HC and LC are the heavy and light chains of an antibody Fv, and residues are numbered sequentially along each chain.

Target, a BLUF domain protein from Methylophaga: MYSITYVSKATEDYSQAQLLALLEVCHRNNLRDKLTGQLLYKDREFMQVLEGDEMVLKRVFEKICRDKRHKNILILDEGFIQQREFDDWSMGFNNLDEELQHHIPGYSDILNYPLTGHEFQAQPSLAQKLLLSFKSPPPV
Starting binder, HC and LC variable domains: VH: EVKLVESGGDLVKPGGSLKLSCAASGFTFSDYYMSWVRQTPDKRLEWVATIYAGSGTTYYPDSVKGRFTISRDNAKNTLYLQIDSLKSEDTAIYFCARLPYYEDSAYWGQGTSVTVSS VL: DIVMTQSPATLSVTPGDRVSLSCRASQTIDTNLHWYQQKSHESPRLLIKFADTLISGIPSRFSGSGSGSDFTLSINSVEPEDVGVYYCQNSFGHPWTFGGGTKLEIK

Modelled complex:
């Protein structure tokens, strides 16, 4: 099992409609490719953890690196992991209407709630720590 | 305050071995990928190794692959570089570095000098 | 390997001059280009990350531009403390490579 964690900068300020379109495509493609993890979007920044077969994941990541919707891609961690940490693939972003959240496969509401302290109840992996730090960004 | 302090540089003969150390402080060492970069006498900079924090995956340029081994001890906040089969072209100042991270600057130690001479 | 070519090798200037330092990559690296300054007897210091993002604490007279394979570091009014060697570094993929440097001198 292989994992890649990266951050990047969005090339524009994406609307809710554009983020929903991205979610739908990524959810479908990642399900097909048996990739799990989480993609977060906040303040023109992306962070993603992807998990799956090494060859498949590296091929998908090459396409991600060439995607014009973002730039300044920085791998924070990559390599073999003992087991998946995510049951599925999901995408989180703020300001989705609450009524829609219940009907959109692959949407995560993780960015809609403040940290409670329960997020640190286990020994989180580096990937989980990075996602939680993205949730509580320092301004500046 | 991020601080990186290298040690273990020495004068060695060709074919010898040396282990460099880098003591890290002022940040959560176990969260960051770390690198070694060397500066040769002609002032050129060459990246020579990176180790990722979670996975421990390592990368090297072809010029040192198979001879250099980067490692880390997260409990001791220490980065290592084992350099084997030393050649005269390995003569350099070796820097421990935390290269650009997503919300942060880059940090370099003061370097440790390795001289390979007959 | 991505070869980074810097020019000129040496740039001699008068304080107050506007200067531009060139860095060219042998293939596209998008904006995965970083600029460092190294003063005499010091370690390199990051000035600009990702082609154009000025690092906190670096004087605003420094700026970066470019995308793809051609990049420029600009100093809009050189000061005496700017003497040193300037390096560009690609981070597009392994191996990460540095340019040969541009030495900035005061006449």
């Amino acid at each position: 099992m292989y994992s890649i964690t990266y951050v990047s900068k969005a090339t524009e300020d994406y609307s809710q409609a554009q983020l929903l379109a991205l979610l739908e495509v990524c959810h479908r493609n990642n399900l097909r490719d048996k990739l799990t993890g989480q993609l977060l979007y906040k303040d023109r920044e992306f962070m993603q953890v992807l998990e799956g077969d090494e060859m498949v994941l590296k091929r998908v990541f090459e396409k991600i690196c060439r995607d014009k919707r973002h730039k300044n891609i920085l791998i924070l961690d990559e390599g073999f992991i003992q087991q998946r940490e995510f049951d599925d693939w999901s995408m989180g972003f703020n300001n989705l209407d609450e009524e829609l959240q219940h009907h959109i496969p692959g949407y995560s509401d993780i960015l809609n709630y403040p940290l409670t302290g329960h997020e640190f109840q286990a020994q989180p992996s580096l990937a989980q720590k990075l996602l939680l730090s993205f949730k509580s960004p320092p301004p500046v | 305050e991020v601080k990186l302090v290298e040690s273990g540089g020495d004068l060695v003969k060709p074919g010898g071995s040396l282990k460099l150390s880098c003591a890290a402080s002022g940040f959560t060492f176990s969260d960051y990928y770390m690198s070694w970069v060397r500066q040769t006498p002609d002032k050129r900079l060459e990246w020579v190794a990176t180790i990722y924090a979670g996975s421990g995956t390592t990368y090297y340029p072809d010029s040192v692959k198979g001879r250099f081994t980067i490692s880390r001890d997260n409990a001791k906040n220490t980065l290592y570089l084992q350099i084997d089969s030393l050649k005269s072209e390995d003569t350099a100042i070796y820097f421990c570095a935390r290269l650009p991270y997503y919300e942060d600057s880059a940090y370099w130690g003061q370097g440790t000098s390795v001289t390979v001479s007959s | 390997d991505i070869v980074m070519t810097q020019s000129p090798a040496t740039l001699s200037v008068t304080p107050g001059d506007r200067v531009s330092l060139s860095c060219r990559a042998s293939q596209t690296i998008d904006t995965n280009l970083h600029w460092y300054q190294q003063k005499s007897h010091e370690s390199p210091r990051l000035l600009i990350k990702f082609a154009d993002t000025l690092i906190s604490g670096i004087p605003s007279r420094f700026s970066g531009s470019g995308s793809g394979s051609d990049f420029t570091l600009s100093i809009n009014s050189v000061e005496p403390e700017d003497v040193g060697v300037y390096y560009c570094q690609n981070s597009f993929g392994h191996p990460w490579t540095f340019g040969g440097g541009t030495k900035l001198e005061i006449k």

BLUF domains are light-sensing modules that bind a flavin. The site centers on the target's strand from L74 to F80, which offers greasy L74, I75 and L76, then acidic D77 and E78. Around it lie a helix with L126 and K129, the acidic E45, the N72–I73 loop and a proline-rich tail, P137 to P139. In the starting design, HC CDR-H2 runs along the strand, CDR-H1 reaches the helix, CDR-H3 covers V7, M47 and L76, and the LC touches N72. All structures and binding effects here are computed predictions; none has been measured.

Each variant is compared with the parent, the best design so far.

### Trial 1: HC Y52K and T57V

**Problem:** What happens when CDR-H2 takes a lysine at 52 and a valine at 57?

**Solution:** With both mutations, the variant is much less likely to bind, by the model, and the parent stays. In the parent, Y52 packs along the target's I75, L76, D77 and E78, while T57's side chain hydrogen-bonds to E78's backbone. The model finds no dependable placement for the variant, so its contacts can't be read. One plausible factor is that valine cannot make T57's hydrogen bond.

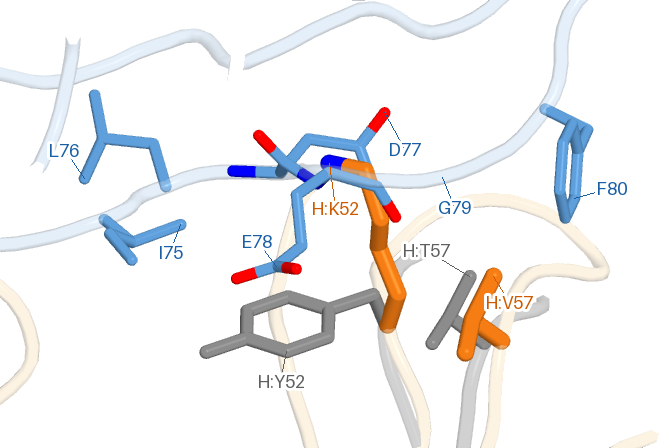
HC Y52K and T57V, laid onto the parent's pose, near the target's I75, L76, D77, E78, G79 and F80, with old side chains gray, new ones orange and target residues blue. Throughout, dashed lines are the polar contacts of just the one model drawn; only those that persist from model to model count as bonds in the text.

### Trial 2: HC Y52F and E103R

**Problem:** Can CDR-H2 do without the tyrosine hydroxyl at 52 while CDR-H3 swaps an acid for a base at 103?

**Solution:** The pair is predicted to improve binding, and this variant becomes the parent. F52 keeps all of Y52's packing. At 103, the old glutamate sits near the target's E45, a like charge, and packs on P138. R103 keeps that packing, forms a salt bridge with E45 and hydrogen-bonds to the backbone of S133 and S136. The charge reversal probably helps, though the two mutations are not separated.

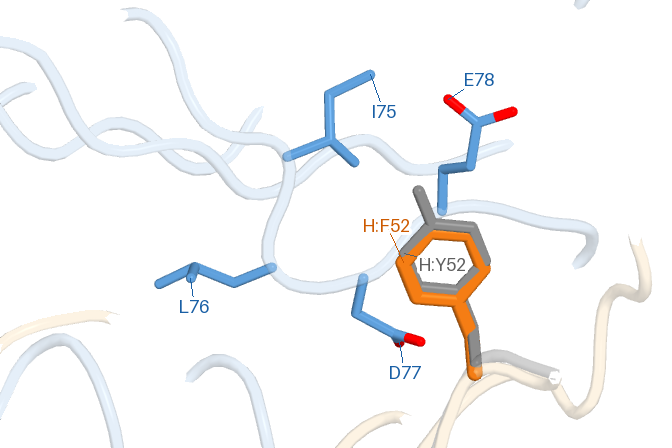
HC Y52F beside the target's I75, L76, D77 and E78.

### Trial 3: HC G54R

**Problem:** Can the glycine at 54 in CDR-H2 become a long, charged arginine?

**Solution:** This variant is about as likely to bind as the parent, by the model, so the parent is kept. G54 gives up its backbone hydrogen bond to the target's D77, and S55 loses both its backbone and side-chain bonds to D77. In exchange, R54 forms salt bridges with D77 and E85, and A53's backbone bonds to D77. The gains and losses may roughly cancel.

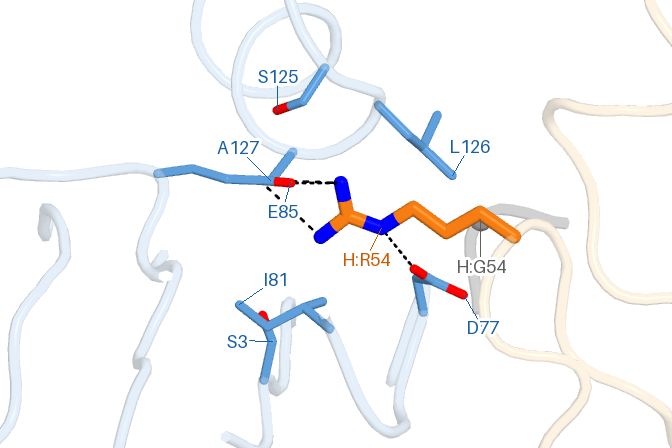
HC G54R near the target's S3, D77, I81, E85, S125, L126 and A127.

### Trial 4: HC A53R and R103V

**Problem:** What if CDR-H2 gains an arginine at 53 while CDR-H3 trades its arginine at 103 for valine?

**Solution:** Binding is predicted to be severely impaired, and the parent is unchanged. There, A53 only grazes the target's D77 and L126, whereas R103 holds the salt bridge with E45 and the backbone hydrogen bonds to S133 and S136. The variant has no trustworthy modelled pose to compare. Uncharged valine cannot replace that salt bridge, which may be part of the trouble, but A53R could matter too.

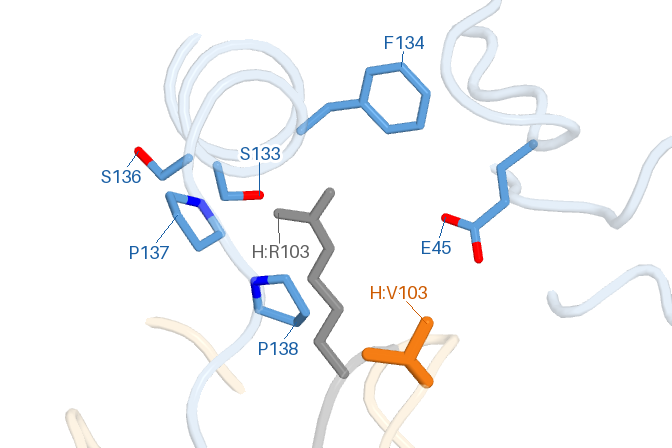
HC R103V near the target's E45, S133, F134, S136, P137 and P138.

### Trial 5: HC S55T

**Problem:** Does one extra methyl group at 55 in CDR-H2 matter?

**Solution:** It does: the variant is more likely to bind, by the model, and becomes the parent. S55 already bonds to the target's D77 through both backbone and side chain, bonds to E78's backbone and packs on G79. T55 keeps all of this and also packs on D77 and E78. As the only mutation, it earns the credit; the added methyl likely fills space while the hydroxyl is retained.

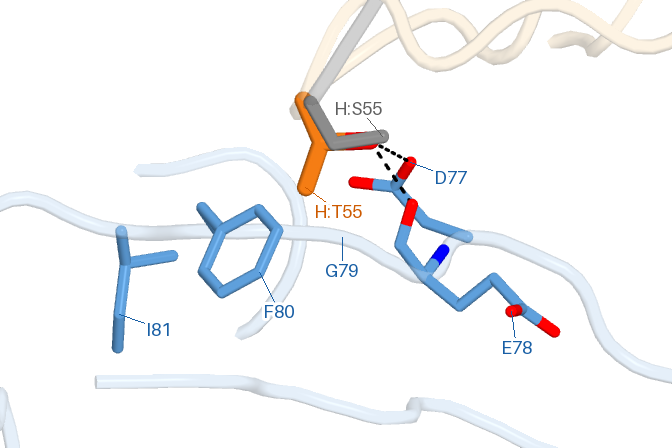
HC S55T near the target's D77, E78, G79, F80 and I81.

### Trial 6: HC S30V, T55W and R103I

**Problem:** How does the interface take three more hydrophobic residues, at 30 in CDR-H1, 55 in CDR-H2 and 103 in CDR-H3?

**Solution:** Poorly: the variant is much less likely to bind, by the model, and the parent stands. S30 has no steady contact with the target, but T55 bonds to D77 and E78, and R103 pairs with E45. No reliable pose emerges for the triple variant. Tryptophan's bulk and the lost arginine charge are both plausible causes, and the trial can't divide the blame.

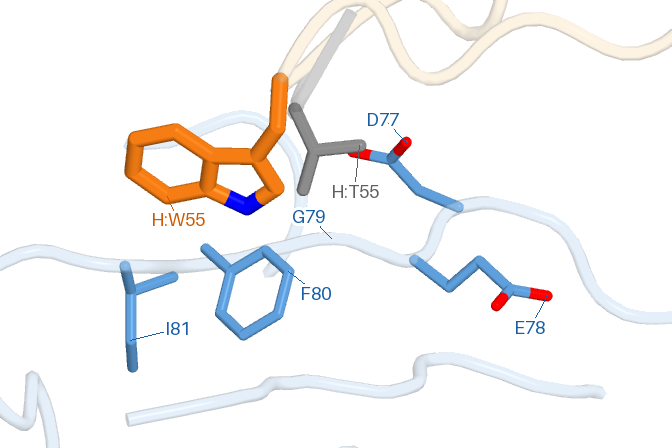
HC T55W near the target's D77, E78, G79, F80 and I81.

### Trial 7: LC N32Q

**Problem:** Does a slightly longer amide at 32 in CDR-L1 help the LC?

**Solution:** The predicted effect on binding is negligible, so the parent is retained. N32 merely brushes the target's I73, while Q32's side chain hydrogen-bonds to I73's backbone. The added reach probably explains the new bond, but at this edge of the interface it seems to be worth little by itself.

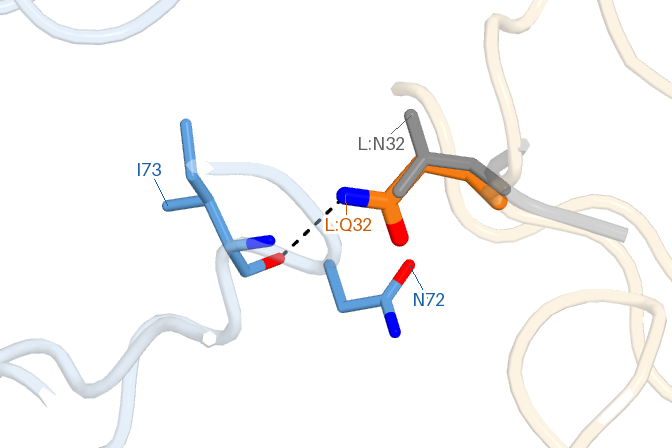
LC N32Q beside the target's N72 and I73.

### Trial 8: HC P100Y with LC N32Q and S56V

**Problem:** What happens when N32Q is combined with a tyrosine at HC 100 in CDR-H3 and a valine at LC 56 in CDR-L2?

**Solution:** Together, the three mutations are predicted to improve binding, and the variant becomes the parent. P100 hardly meets the target's L74; Y100 packs on L76, taking over from Y101, which lets go of it. Q32 again bonds to I73's backbone, and position 56 has no steady contact before or after. Since N32Q alone changes little, the new aromatic packing may contribute, but the gain can't be assigned to it.

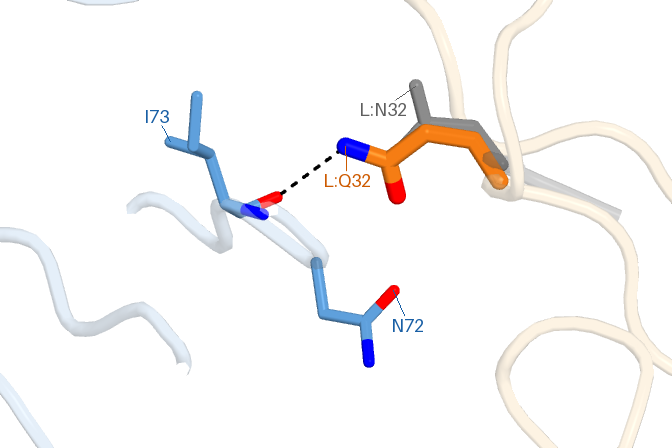
LC N32Q beside the target's N72 and I73.

### Trial 9: HC Y100M and R103Y

**Problem:** Can CDR-H3 use a flexible methionine at 100 and an aromatic ring at 103?

**Solution:** The double variant is less likely to bind, by the model, and the parent remains. M100 only skims the target's L74, where Y100 packed on L76. Y103 still packs on P138 but loses the salt bridge with E45 and the hydrogen bond to S136's backbone. Y101 regains L76, while Y102 moves from M47 and L76 to E45. Losing arginine's charge is one likely factor, not separated from Y100M.

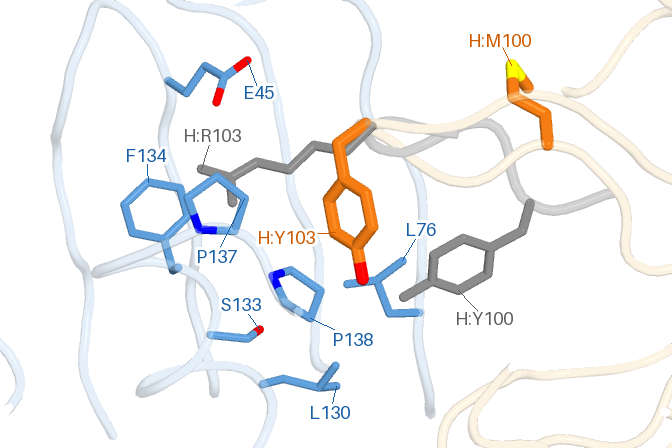
HC Y100M and R103Y near the target's E45, L76, L130, S133, F134, P137 and P138.

### Trial 10: LC Q32F

**Problem:** Would an aromatic ring at 32 in CDR-L1 serve better than an amide?

**Solution:** This lone mutation is predicted to impair binding severely, leaving the parent in place. F32 packs on the target's N72 and I73 but gives up Q32's hydrogen bond to I73's backbone. That bond can't be the whole story, because N32 lacked it and scarcely differed from Q32. A large nonpolar ring may simply suit this spot less than a polar side chain; the contacts don't settle it.

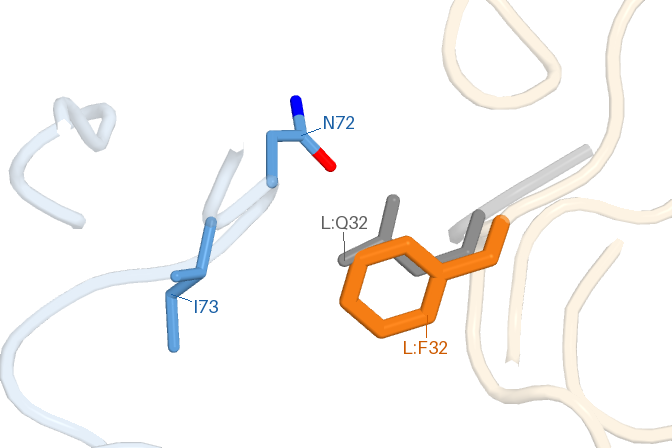
LC Q32F beside the target's N72 and I73.

### Trial 11: HC D31F, F52V and Y59A

**Problem:** What if CDR-H1 swaps an acid for a ring at 31 while CDR-H2 shrinks at 52 and 59?

**Solution:** The variant is much less likely to bind, by the model, and the parent holds. F31 packs on the target's L126, K129 and L130 but loses D31's salt bridge with K129. V52 packs only on D77, and A59 has none of Y59's hydrogen bonding or packing with E78. Lost charge pairing and aromatic surface probably both count, in unknown shares.

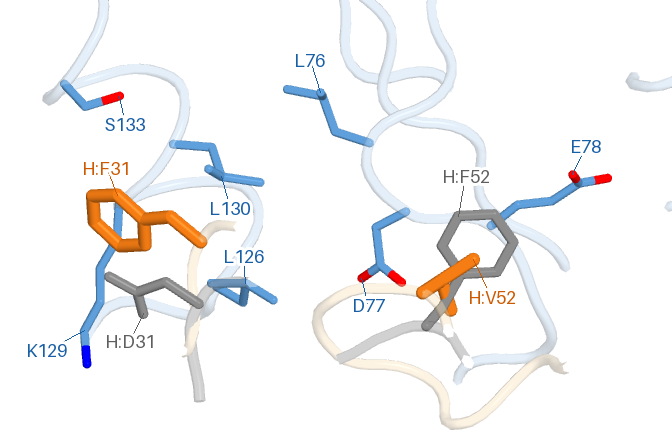
HC D31F and F52V near the target's L76, D77, E78, L126, K129, L130 and S133.

### Trial 12: HC Y101I

**Problem:** Is the tyrosine at 101 in CDR-H3 needed?

**Solution:** Apparently not: the variant is about as likely to bind, by the model, and the parent is kept. Y101 packs on the target's L74, whereas I101 only just reaches it. That packing is probably a minor part of the interface.

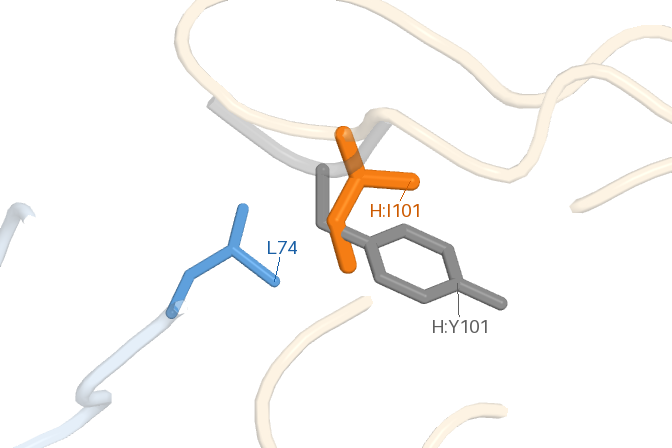
HC Y101I beside the target's L74.

### Trial 13: HC Y33R, F52L and Y100V

**Problem:** Can the HC give up three aromatic rings, at 33, 52 and 100, across its three CDRs?

**Solution:** Binding is predicted to suffer badly, and the parent stays. R33 and V100 no longer pack on the target's L76. L52 keeps D77 and E78 but loses I75 and L76. Y101 picks up L76, and R103 gains a hydrogen bond to S133's backbone, without rescuing the variant. The shared loss of aromatic packing on the greasy strand is a reasonable explanation, but not for any one mutation.

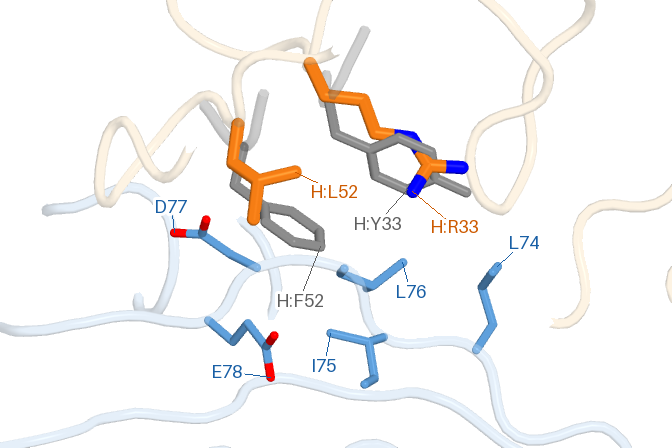
HC Y33R and F52L near the target's L74, I75, L76, D77 and E78.

### Trial 14: HC F52L and T55S

**Problem:** How do a leucine at 52 and a return to serine at 55 work together in CDR-H2?

**Solution:** The pair is much less likely to bind, by the model, so the parent carries on. L52 again misses the target's I75 and L76. S55 keeps the hydrogen bonds to D77 and E78 but loses T55's packing on D77, E78 and G79. Reduced packing at both positions probably contributes.

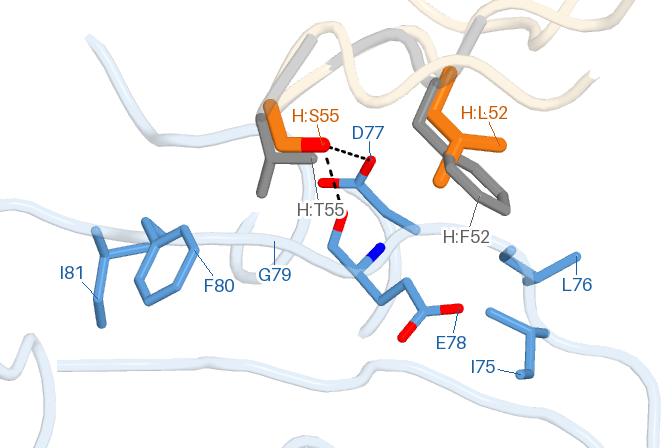
HC F52L and T55S near the target's I75, L76, D77, E78, G79, F80 and I81.

### Trial 15: HC T57K and R103Y

**Problem:** Can a lysine at 57 in CDR-H2 make up for a tyrosine at 103 in CDR-H3?

**Solution:** The variant is predicted to impair binding, and the parent is untouched. K57 forms a salt bridge with the target's E78 and a hydrogen bond to Y2, but sits near the binder's own K58, a like charge. Y103 has no steady contact, so the salt bridge with E45 is gone, and Y102 loses M47 and L76. The new charge pair seems not to offset these losses.

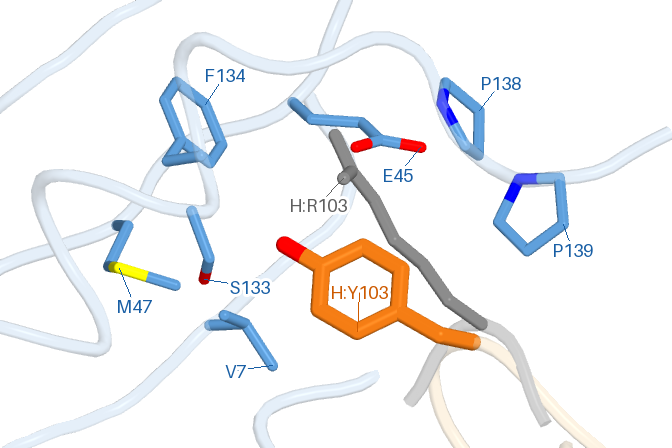
HC R103Y near the target's V7, E45, M47, S133, F134, P138 and P139.

### Trial 16: HC G54Y and T55R

**Problem:** What do two large side chains do side by side at 54 and 55 in CDR-H2?

**Solution:** They leave the variant much less likely to bind, by the model, and the parent is not replaced. Y54 packs on the target's S125 and L126, and R55 forms a salt bridge with D77 and packs on E78, G79 and I81. Yet the hydrogen bonds that G54 and T55 made to D77 and E78 disappear. Bulk may disturb this close contact, though the two mutations remain entangled.

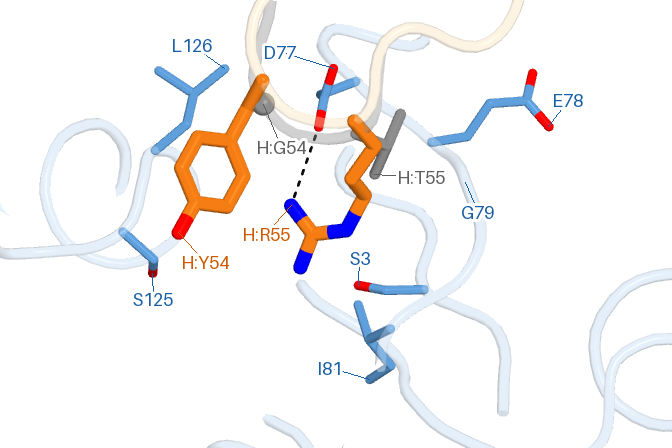
HC G54Y and T55R near the target's S3, D77, E78, G79, I81, S125 and L126.

### The final design

The best design is the variant from trial 8, predicted to be far more likely to bind than the start. It carries HC Y52F, S55T, P100Y and E103R, and LC N32Q and S56V.

Final binder, HC and LC variable domains: VH: EVKLVESGGDLVKPGGSLKLSCAASGFTFSDYYMSWVRQTPDKRLEWVATIFAGTGTTYYPDSVKGRFTISRDNAKNTLYLQIDSLKSEDTAIYFCARLYYYRDSAYWGQGTSVTVSS VL: DIVMTQSPATLSVTPGDRVSLSCRASQTIDTQLHWYQQKSHESPRLLIKFADTLIVGIPSRFSGSGSGSDFTLSINSVEPEDVGVYYCQNSFGHPWTFGGGTKLEIK

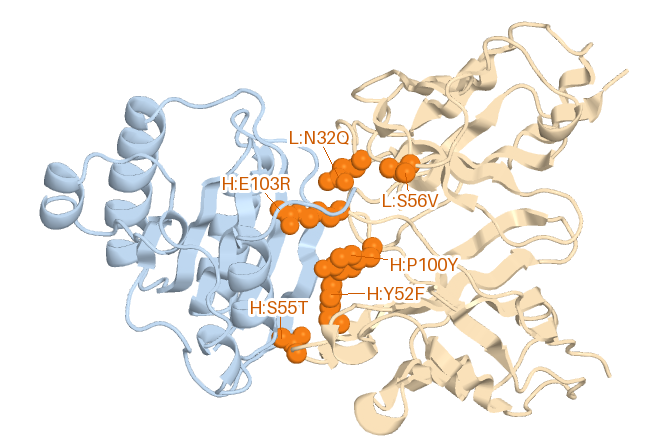
The whole final complex, target pale blue and binder pale orange, with the side chains that differ from the start as orange spheres.

### What this target wants from a binder

The predictions favor an HC that lies along the target's L74–G79 strand. At HC 52 they favor an aromatic ring spanning I75 to E78; lysine, valine and leucine appear only in losing variants, always with other mutations. At 55, a small side chain with a hydroxyl fits best, and threonine beats serine in a direct test. Tryptophan and arginine there fare badly, but in company. Threonine at 57 is the safe choice, though its replacements were never tested alone.

HC 103 favors arginine, facing the target's E45. Valine, isoleucine and tyrosine all come with losses, never in isolation. Tyrosine at 100 looks useful on the same uncertain footing, while 101 tolerates isoleucine. Position 54 accepts glycine or arginine about equally. D31, Y33 and Y59 make sensible contacts with K129, L76 and E78, and are best kept until tested singly.

On the LC, position 32 favors a polar amide, either asparagine or glutamine, and phenylalanine is clearly disfavored. Above all, the predictions advise against giving up the charge pair with E45, thinning the aromatic packing on the strand or crowding the hydrogen bonds at D77 and E78.